# Fitting a nanobody loop to prefoldin subunit 2

A protein surface that mixes oily and charged side chains poses a chemical problem. A binder must cover the nonpolar patches without stripping water from polar groups that it cannot pair. The site considered here, where helices lie beside β-strands in prefoldin subunit 2 from diatoms (Bacillariophyta), presented such a mixture.

Target sequence: MSTDGRPLDENAVLVKYKELTAECSNLVNKITELEQDRNEHKLVEETLKPLDPNRRAFRLVGGVLVERTVGEVLPSVASNRSNLDEVIKNLEARLETKQKETAAWKAKYNIKTAEEAEAMRKQQMMAQQQSN

Starting nanobody sequence: QVQLVETGGGSVQAGDSLTLSCAASERGGPLINMGWYRQVPGKEREPVAALNIRSGRTNYADSVEGRFTISRDNAKNTMYLRMSSLKPEDTAVYYCAAKYLGLLGIILDYWGQGTQVTVSS

In silico complex, binder last:
């Protein structure tokens, strides 16, 4: 912790950066999981939609076959898919906001990733060799 | 998409034997149950034989018990109905049916187009 009139706390800056990037990663992971769920619901919805509403559509619940109809099952599947769409859209908006916040923090404090630092080091080394 | 195709129907004399085959065009997911049904014109389709895939348990209609045998060749994805000691009363269109486990625990019945069996006295 610096006290000499220009407080610079490199640990606090880096800790917040790591928190921001972790939050982005967590959002990406959650969105990915929900998209898989949503895609499964969408496939079932598309399979059931053209079928006669009175056609039998059994549900496997706790190892027991429960007889239903397409007309009973389809609305539930469609509603769950719609809810997943809405949750995903909200998470994508949060991710975009968090990504902008992370980029702003990185730029404000000139934070470099290991890959960026390595690329800069290689570039400086190449420039030194060419000047002799 | 699963398609079931029956073959092996035809005309025979009372007392003869006949074997029906049901081939699935592709796998529709885990198979749960397969069976044979038959229908006489003007009457409802009735169950003849069923096979539970996991347990191997078979069930037969009283009218065919001891004369018909359902079996399956997993390698060929094909089900069979061996019909012996055929009677004129067995004359009907025979359909195969299968239940597959789909996504979200939803199960649909699939049916073949049917094959005619005619038994003359």
């Amino acid at each position: 912790m610096s006290t000499d009139g220009r407080p610079l706390d490199e640990n606090a800056v880096l800790v917040k950066y790591k928190e921001l990037t972790a939050e982005c990663s967590n959002l990406v992971n959650k969105i990915t999981e929900l998209e898989q769920d949503r895609n499964e619901h969408k496939l079932v919805e598309e399979t059931l939609k053209p079928l006669d509403p009175n056609r039998r559509a059994f549900r496997l619940v706790g190892g027991v076959l429960v007889e239903r109809t397409v007309g009973e099952v389809l609305p539930s599947v469609a509603s769950n898919r719609s809810n997943l769409d809405e949750v995903i859209k909200n998470l994508e908006a949060r991710l975009e906001t968090k990504q902008k916040e992370t980029a702003a923090w990185k730029a404000k404090y000139n934070i470099k990733t290991a890959e960026e630092a390595e690329a800069m080091r290689k570039q400086q080394m190449m420039a030194q060799q060419q000047s002799n | 998409q699963v398609q079931l195709v029956e073959t092996g129907g035809g005309s025979v004399q009372a007392g003869d034997s006949l074997t029906l085959s049901c081939a699935a065009s592709e796998r529709g997911g885990p198979l749960i149950n397969m069976g044979w049904y038959r229908q006489v014109p003007g009457k409802e389709r009735e169950p003849v034989a069923a096979l539970n895939i996991r347990s191997g348990r078979t069930n037969y209609a009283d009218s065919v018990e001891g004369r018909f045998t359902i079996s399956r060749d997993n390698a060929k994805n094909t089900m069979y109905l061996r019909m012996s000691s055929l009677k004129p009363e067995d004359t009907a269109v025979y359909y195969c049916a299968a239940k597959y486990l789909g996504l979200l625990g939803i199960i649909l019945d699939y049916w073949g187009q049917g094959t005619q069996v005619t038994v003359s006295s």

All structures and effects on binding below were computed, and are best read as plausible estimates rather than measurements. Residues are numbered sequentially along each chain, not by an antibody convention. Each variant was built on the best design so far, called the baseline, and compared with it.

## The middle of the CDR3 loop

The starting nanobody could not be placed reliably on the target, so none of its residues had dependable contacts. The first variant combined L104S and L108Y in its third complementarity-determining loop, CDR3. The predicted effect on binding was unfavorable. The placement stayed uncertain, and neither edit could be blamed separately.

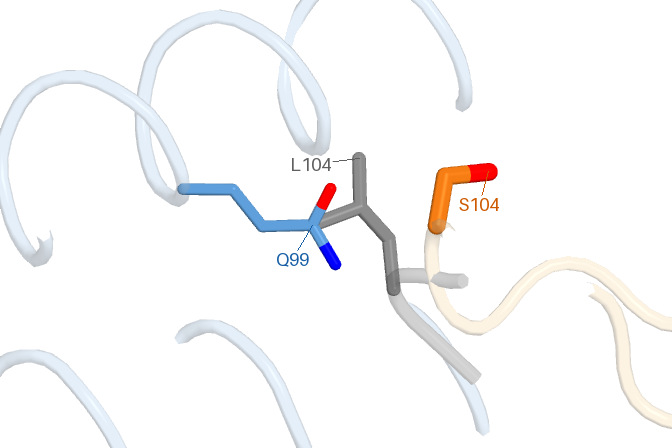
L104S is shown near target Q99, with the old binder laid onto the new pose; in the close-ups, old side chains are gray, new ones orange and target residues blue. Dashes in these pictures mark polar contacts in a single prediction; only those that persist from model to model count as bonds in the text.

L104R exchanged the same leucine for a long, positively charged side chain. With this edit, the binder was expected to hold the target more loosely. No reliable pose emerged to explain why.

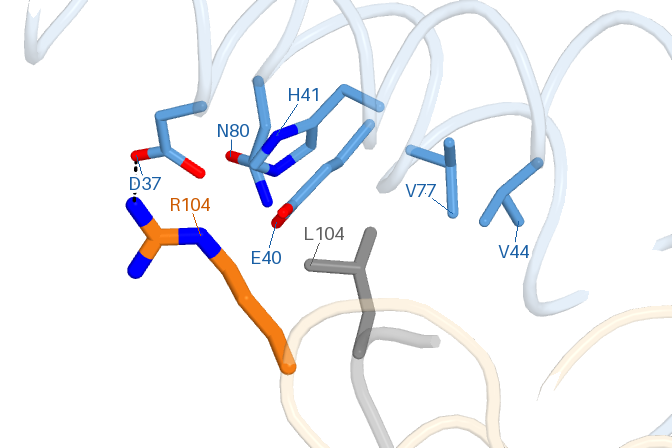
L104R is shown with target D37, E40, H41, V44, V77 and N80.

G105W and I106Y put large aromatic rings at neighboring positions. Their modelled effect on binding, judged against the baseline, was a reduction. The added nonpolar surface did not settle the binder into place.

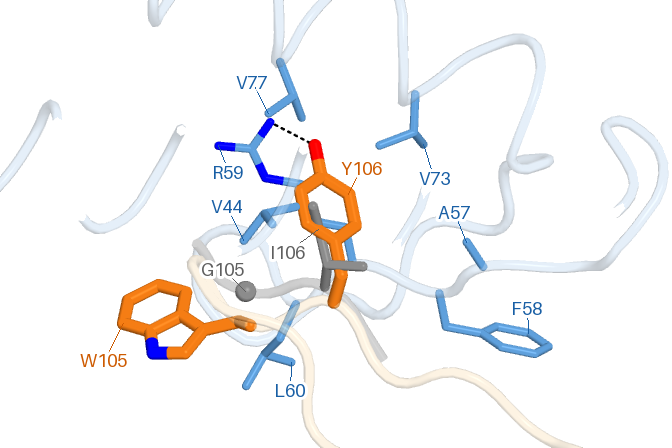
G105W and I106Y are shown with target V44, A57, F58, R59, L60, V73 and V77.

L104H and L108Q replaced both leucines with polar residues. Carrying these edits, the binder was predicted to attach less firmly. Losing oily surface may have mattered, but there were no trustworthy contacts to check.

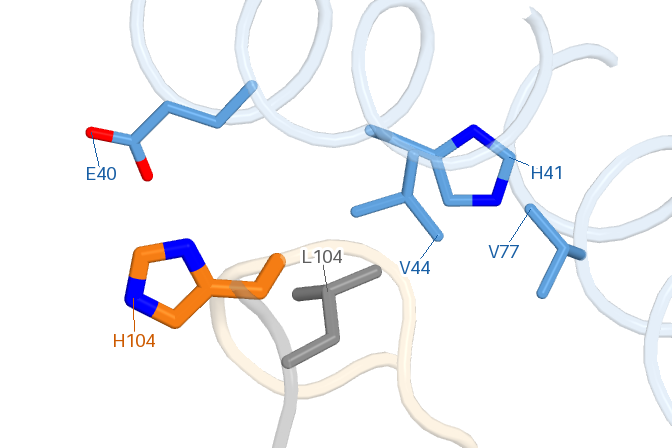
L104H is shown with target E40, H41, V44 and V77.

G105N and I106F paired a small amide with an aromatic ring. Against the baseline, the pair likely lost on predicted binding. The complex again remained ill defined.

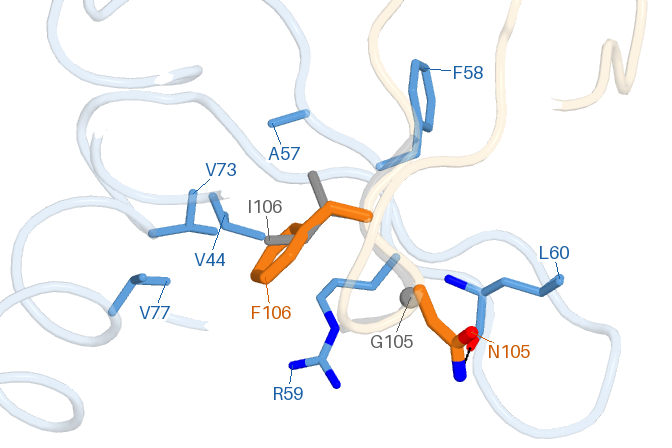
G105N and I106F are shown with target V44, A57, F58, R59, L60, V73 and V77.

L108N introduced a polar side chain of roughly leucine's shape. Its computed effect on binding was adverse. The pose was too doubtful to supply a structural reason.

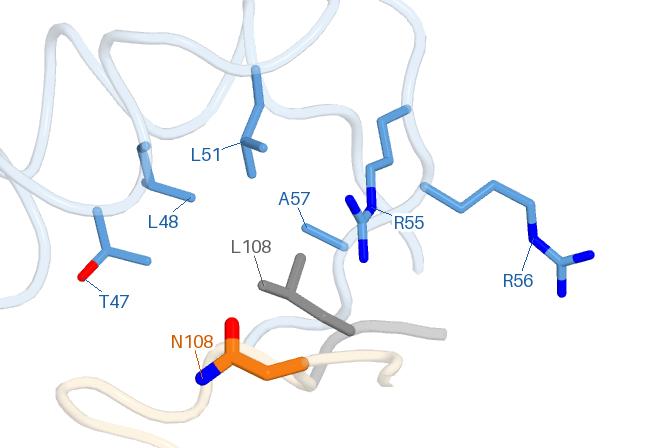
L108N is shown with target T47, L48, L51, R55, R56 and A57.

L108S shortened that side chain to a small alcohol. The resulting binder was expected to bind more loosely, and it still lacked a settled position. Both isolated edits at 108 thus hinted at a preference for leucine over small polar residues. The starting sequence remained the baseline.

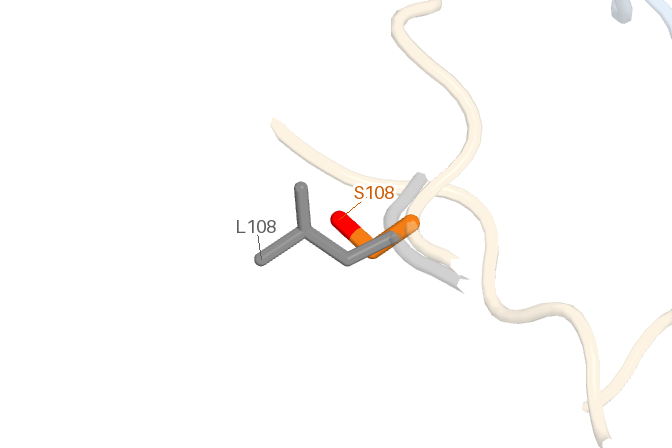
L108S is shown with the old binder laid onto the new pose and no target residue near enough to draw.

## Binder positions 99 to 105

G102I placed a branched hydrocarbon on a glycine that had no dependable contacts. Judged against the baseline, the effect on predicted binding was a large improvement, and the edit was carried forward. The binder now took a defined pose, with I102 resting against target T47. That contact seems modest for so large a gain. Isoleucine also restricts the backbone far more than glycine does, so it may have helped organize the whole loop.

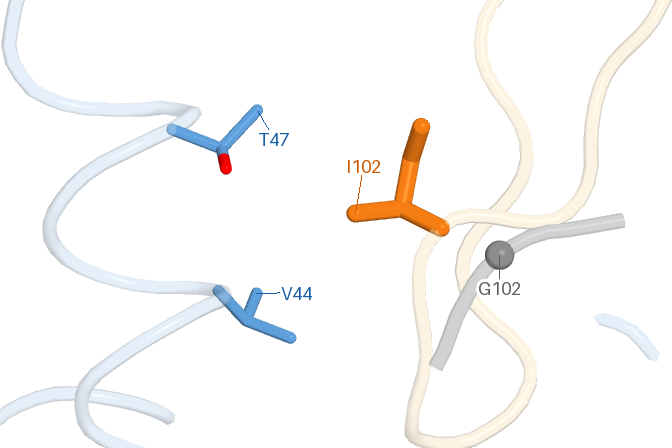
G102I is shown with target V44 and T47.

The next variant combined L103R and G105L. Binder L103 had lain against target E40, L43 and V44, while G105 had formed a main-chain hydrogen bond with target L60. Carrying both edits, the binder was predicted to attach less firmly. Yet R103 kept the leucine's neighbors and added a salt bridge to E40, and L105 kept the hydrogen bond while leaning on L60. The contacts did not explain the loss, although the cost of dehydrating arginine or of giving up glycine's flexibility could have contributed.

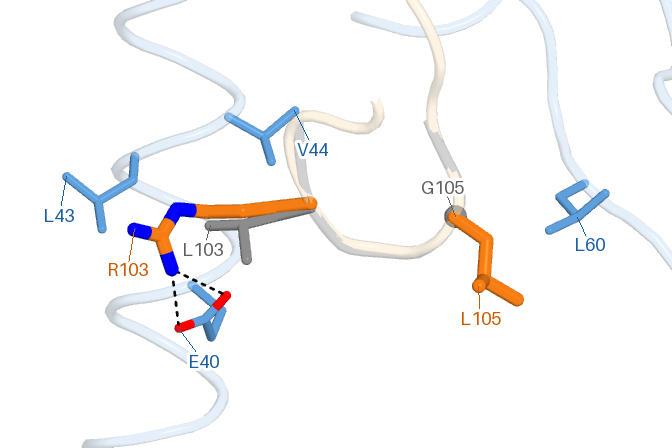
L103R and G105L are shown with target E40, L43, V44 and L60.

K99W replaced a lysine that rested on target F58. Against the baseline, it likely tied on predicted binding, and lysine was retained. The tryptophan only grazed F58. Binder D109 gained a salt bridge to target R55, but binder L104 no longer nestled against target E40, nor binder I107 against target L65. These changes may have roughly cancelled.

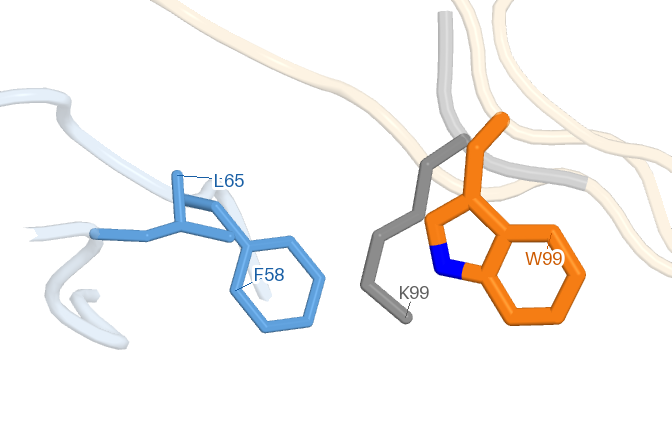
K99W is shown with target F58 and L65.

L103G removed the side chain that lay against target E40, L43 and V44. The computed effect on binding was favorable, and this variant became the baseline. G103 only brushed E40 and V44, but its neighbors gained: I102 reached target L48, and the backbone of L104 formed a hydrogen bond to target E40. Glycine probably let the loop settle more closely onto the helix, enough to outweigh a new approach between the like charges of binder K99 and target R56.

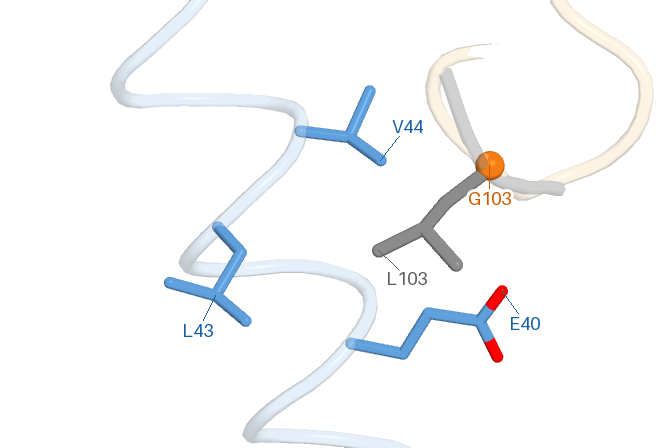
L103G is shown with target E40, L43 and V44.

## The loop beside the target strand

I107L and D109Y were made together. Binder I107 had paired its backbone with target F58 and rested its side chain on F58 and L65. Binder D109 had formed a backbone hydrogen bond to target R55 and a salt bridge with R56, and had also touched F58. With both edits, the binder was expected to bind far more loosely.

The backbone bonds survived, but the salt bridge disappeared, and both L107 and binder K99 lost their side-chain contact with F58. K99 also moved away from R56, evidently without making up the deficit. The lost charge pair and poorer coverage of the F58 ring were both plausible causes, and this variant could not separate them.

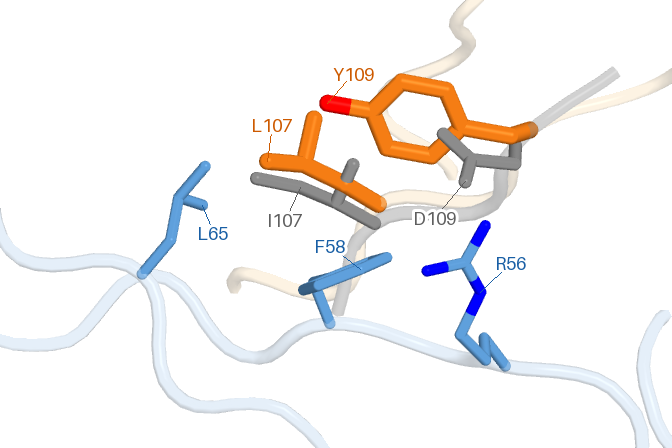
I107L and D109Y are shown with target R56, F58 and L65.

I106M put a flexible, unbranched chain in place of an isoleucine that touched target R59 and V73. The modelled effect on binding, relative to the baseline, was a reduction. Methionine kept V73 but lost R59, and binder K99 slipped off target F58. Side chains that branch at the β-carbon suit an extended backbone, so methionine may have held this stretch less well against the strand.

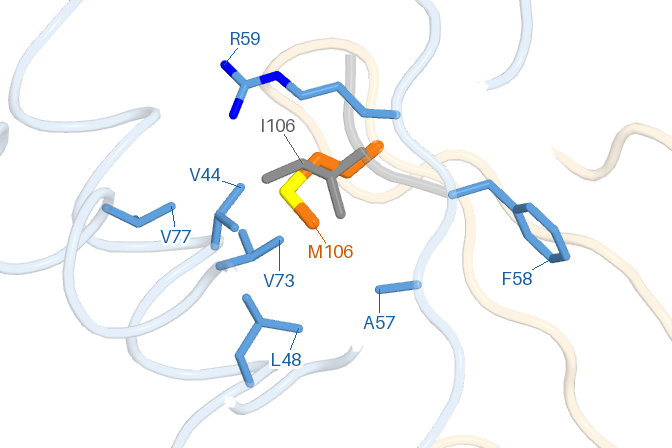
I106M is shown with target V44, L48, A57, F58, R59, V73 and V77.

## Between the helices and the strand

L104Y altered a leucine that sat among target E40, H41, V44 and V77, with its backbone hydrogen-bonded to E40. Carrying tyrosine, the binder was predicted to attach less firmly. The new side chain lay along target D37, E40 and H41 and formed hydrogen bonds with D37 and E40, while its backbone bonded to R59. It had left both valines, however, although binder I102 now touched V44. Exposed hydrogen bonds compete with water, and these probably did not repay the lost hydrophobic fit.

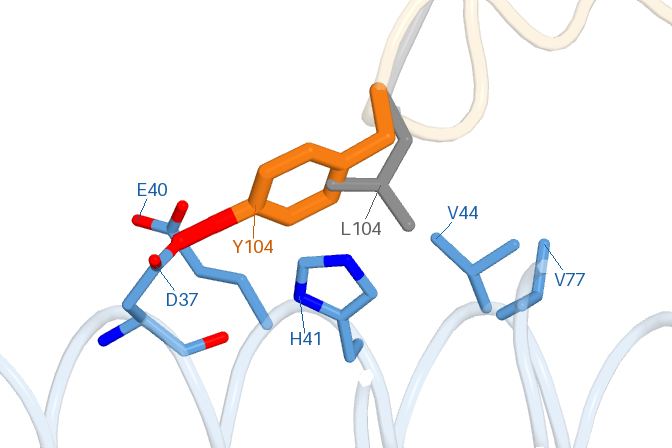
L104Y is shown with target D37, E40, H41, V44 and V77.

G105T added a branched side chain to the glycine whose backbone paired with target L60. Against the baseline, it likely lost on predicted binding, and by a wide margin. The hydrogen bond persisted, but the surrounding residues shifted. Binder L104 lost target H41 and V44, and binder I102 lost target L48, while I102 and I106 moved against V44. Position 105 appeared to need glycine's small size or backbone freedom, consistent with the poorer predictions for the paired edits that had placed tryptophan, asparagine or leucine there.

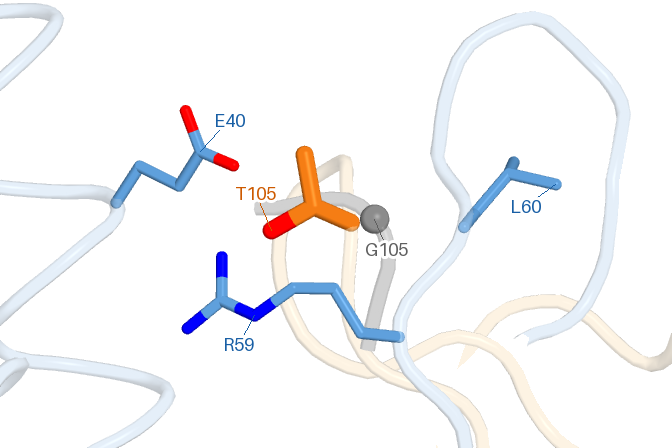
G105T is shown with target E40, R59 and L60.

I106T kept the β-branch of the residue touching target R59 and V73 but made it smaller and polar. The computed effect on binding was unfavorable. Threonine stayed against R59 and hydrogen-bonded to it, as did the backbone of binder L104, but contact with V73 was lost. Branching alone was apparently insufficient, and the position seemed to need a nonpolar surface as well.

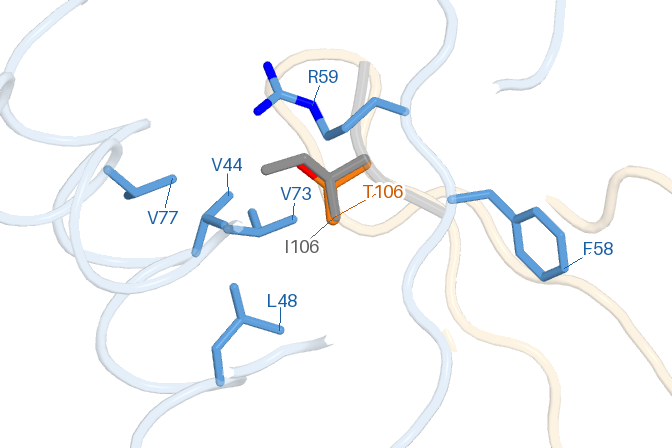
I106T is shown with target V44, L48, F58, R59, V73 and V77.

G103Y put an aromatic ring on the glycine that skimmed target E40 and V44. With this edit, the binder was expected to hold the target more loosely. Tyrosine covered E40, L43 and V44, much as leucine had. Meanwhile, binder I102 lost target L48, and binder L104 lost both its backbone bond to E40 and its contact with V77. This largely reversed the gains seen with L103G, suggesting that bulk at 103 propped the neighboring residues away from the target.

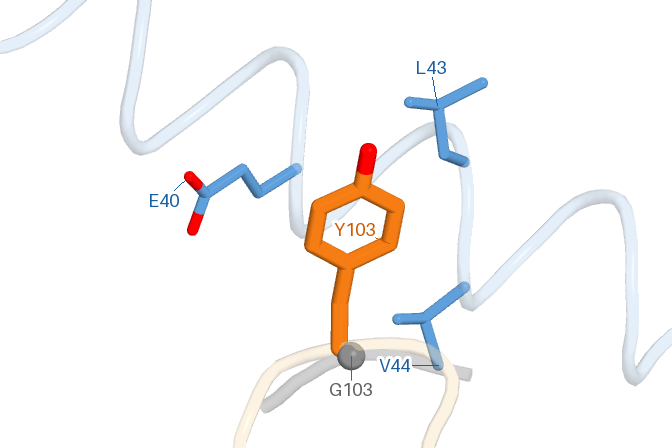
G103Y is shown with target E40, L43 and V44.

I106V and I107V each trimmed a carbon from an isoleucine. The former residue had touched target R59 and V73, and the latter had lain on F58 and L65 while pairing with the F58 backbone. Judged against the baseline, the effect on predicted binding was an improvement, and both edits were kept.

V106 retained its partners and also reached target V44 and L48, while V107 preserved the contacts of I107. Binder K99 gained target L65, and the backbone of binder L104 bonded to target R59. The shorter side chains, still branched and nonpolar, may have let the loop sit deeper, although neither edit could be credited alone.

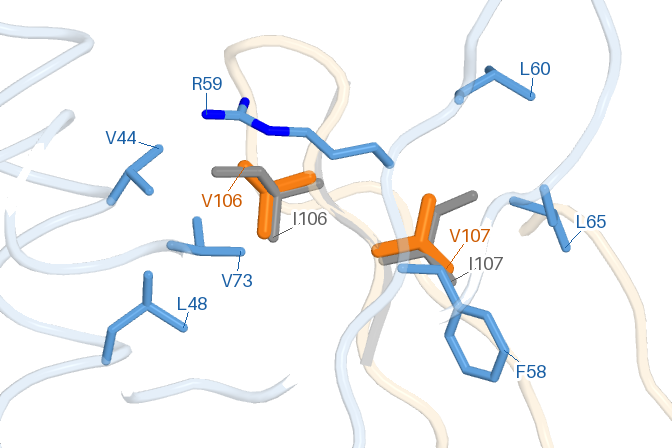
I106V and I107V are shown with target V44, L48, F58, R59, L60, L65 and V73.

## The whole interface

The best design carried G102I, L103G, I106V and I107V. Its predicted binding was far better than that of the starting nanobody, although the modelled interface was only moderately certain.

Final nanobody sequence: QVQLVETGGGSVQAGDSLTLSCAASERGGPLINMGWYRQVPGKEREPVAALNIRSGRTNYADSVEGRFTISRDNAKNTMYLRMSSLKPEDTAVYYCAAKYLIGLGVVLDYWGQGTQVTVSS

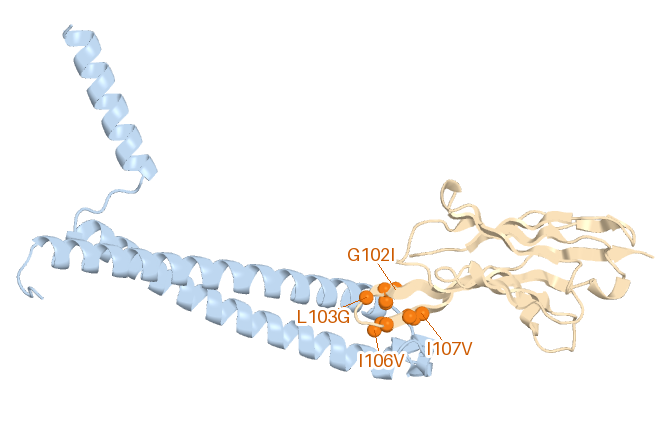
The final complex is shown with the target in pale blue, the binder in pale orange and the side chains that differ from the start as orange spheres.

The predictions favored a CDR3 loop that paired its backbone with the target strand, through binder 105 to target L60 and binder 107 to target F58, and turned aliphatic side chains toward the helices. Isoleucine at 102 met target T47 and L48, and leucine at 104 covered V44 and V77 beside E40 and H41. Leucine at 108 lay against L48, L51 and A57, though it was varied only while the pose was uncertain. Valines together suited 106 and 107, the former among V44, L48, R59 and V73 and the latter on F58 and L65. Aspartate at 109 supplied a countercharge to target R56, although its contribution was never isolated. Position 99, beside F58, accepted lysine or tryptophan about equally.

The predictions also favored glycine at 103 and 105, where larger residues appeared to unseat their neighbors. They argued against bulk at those positions, against methionine at 106, and against polar replacements at 104, 106 and 108, even where these offered new hydrogen bonds. Above all, they favored compact nonpolar side chains on a loop free to lie close to the target.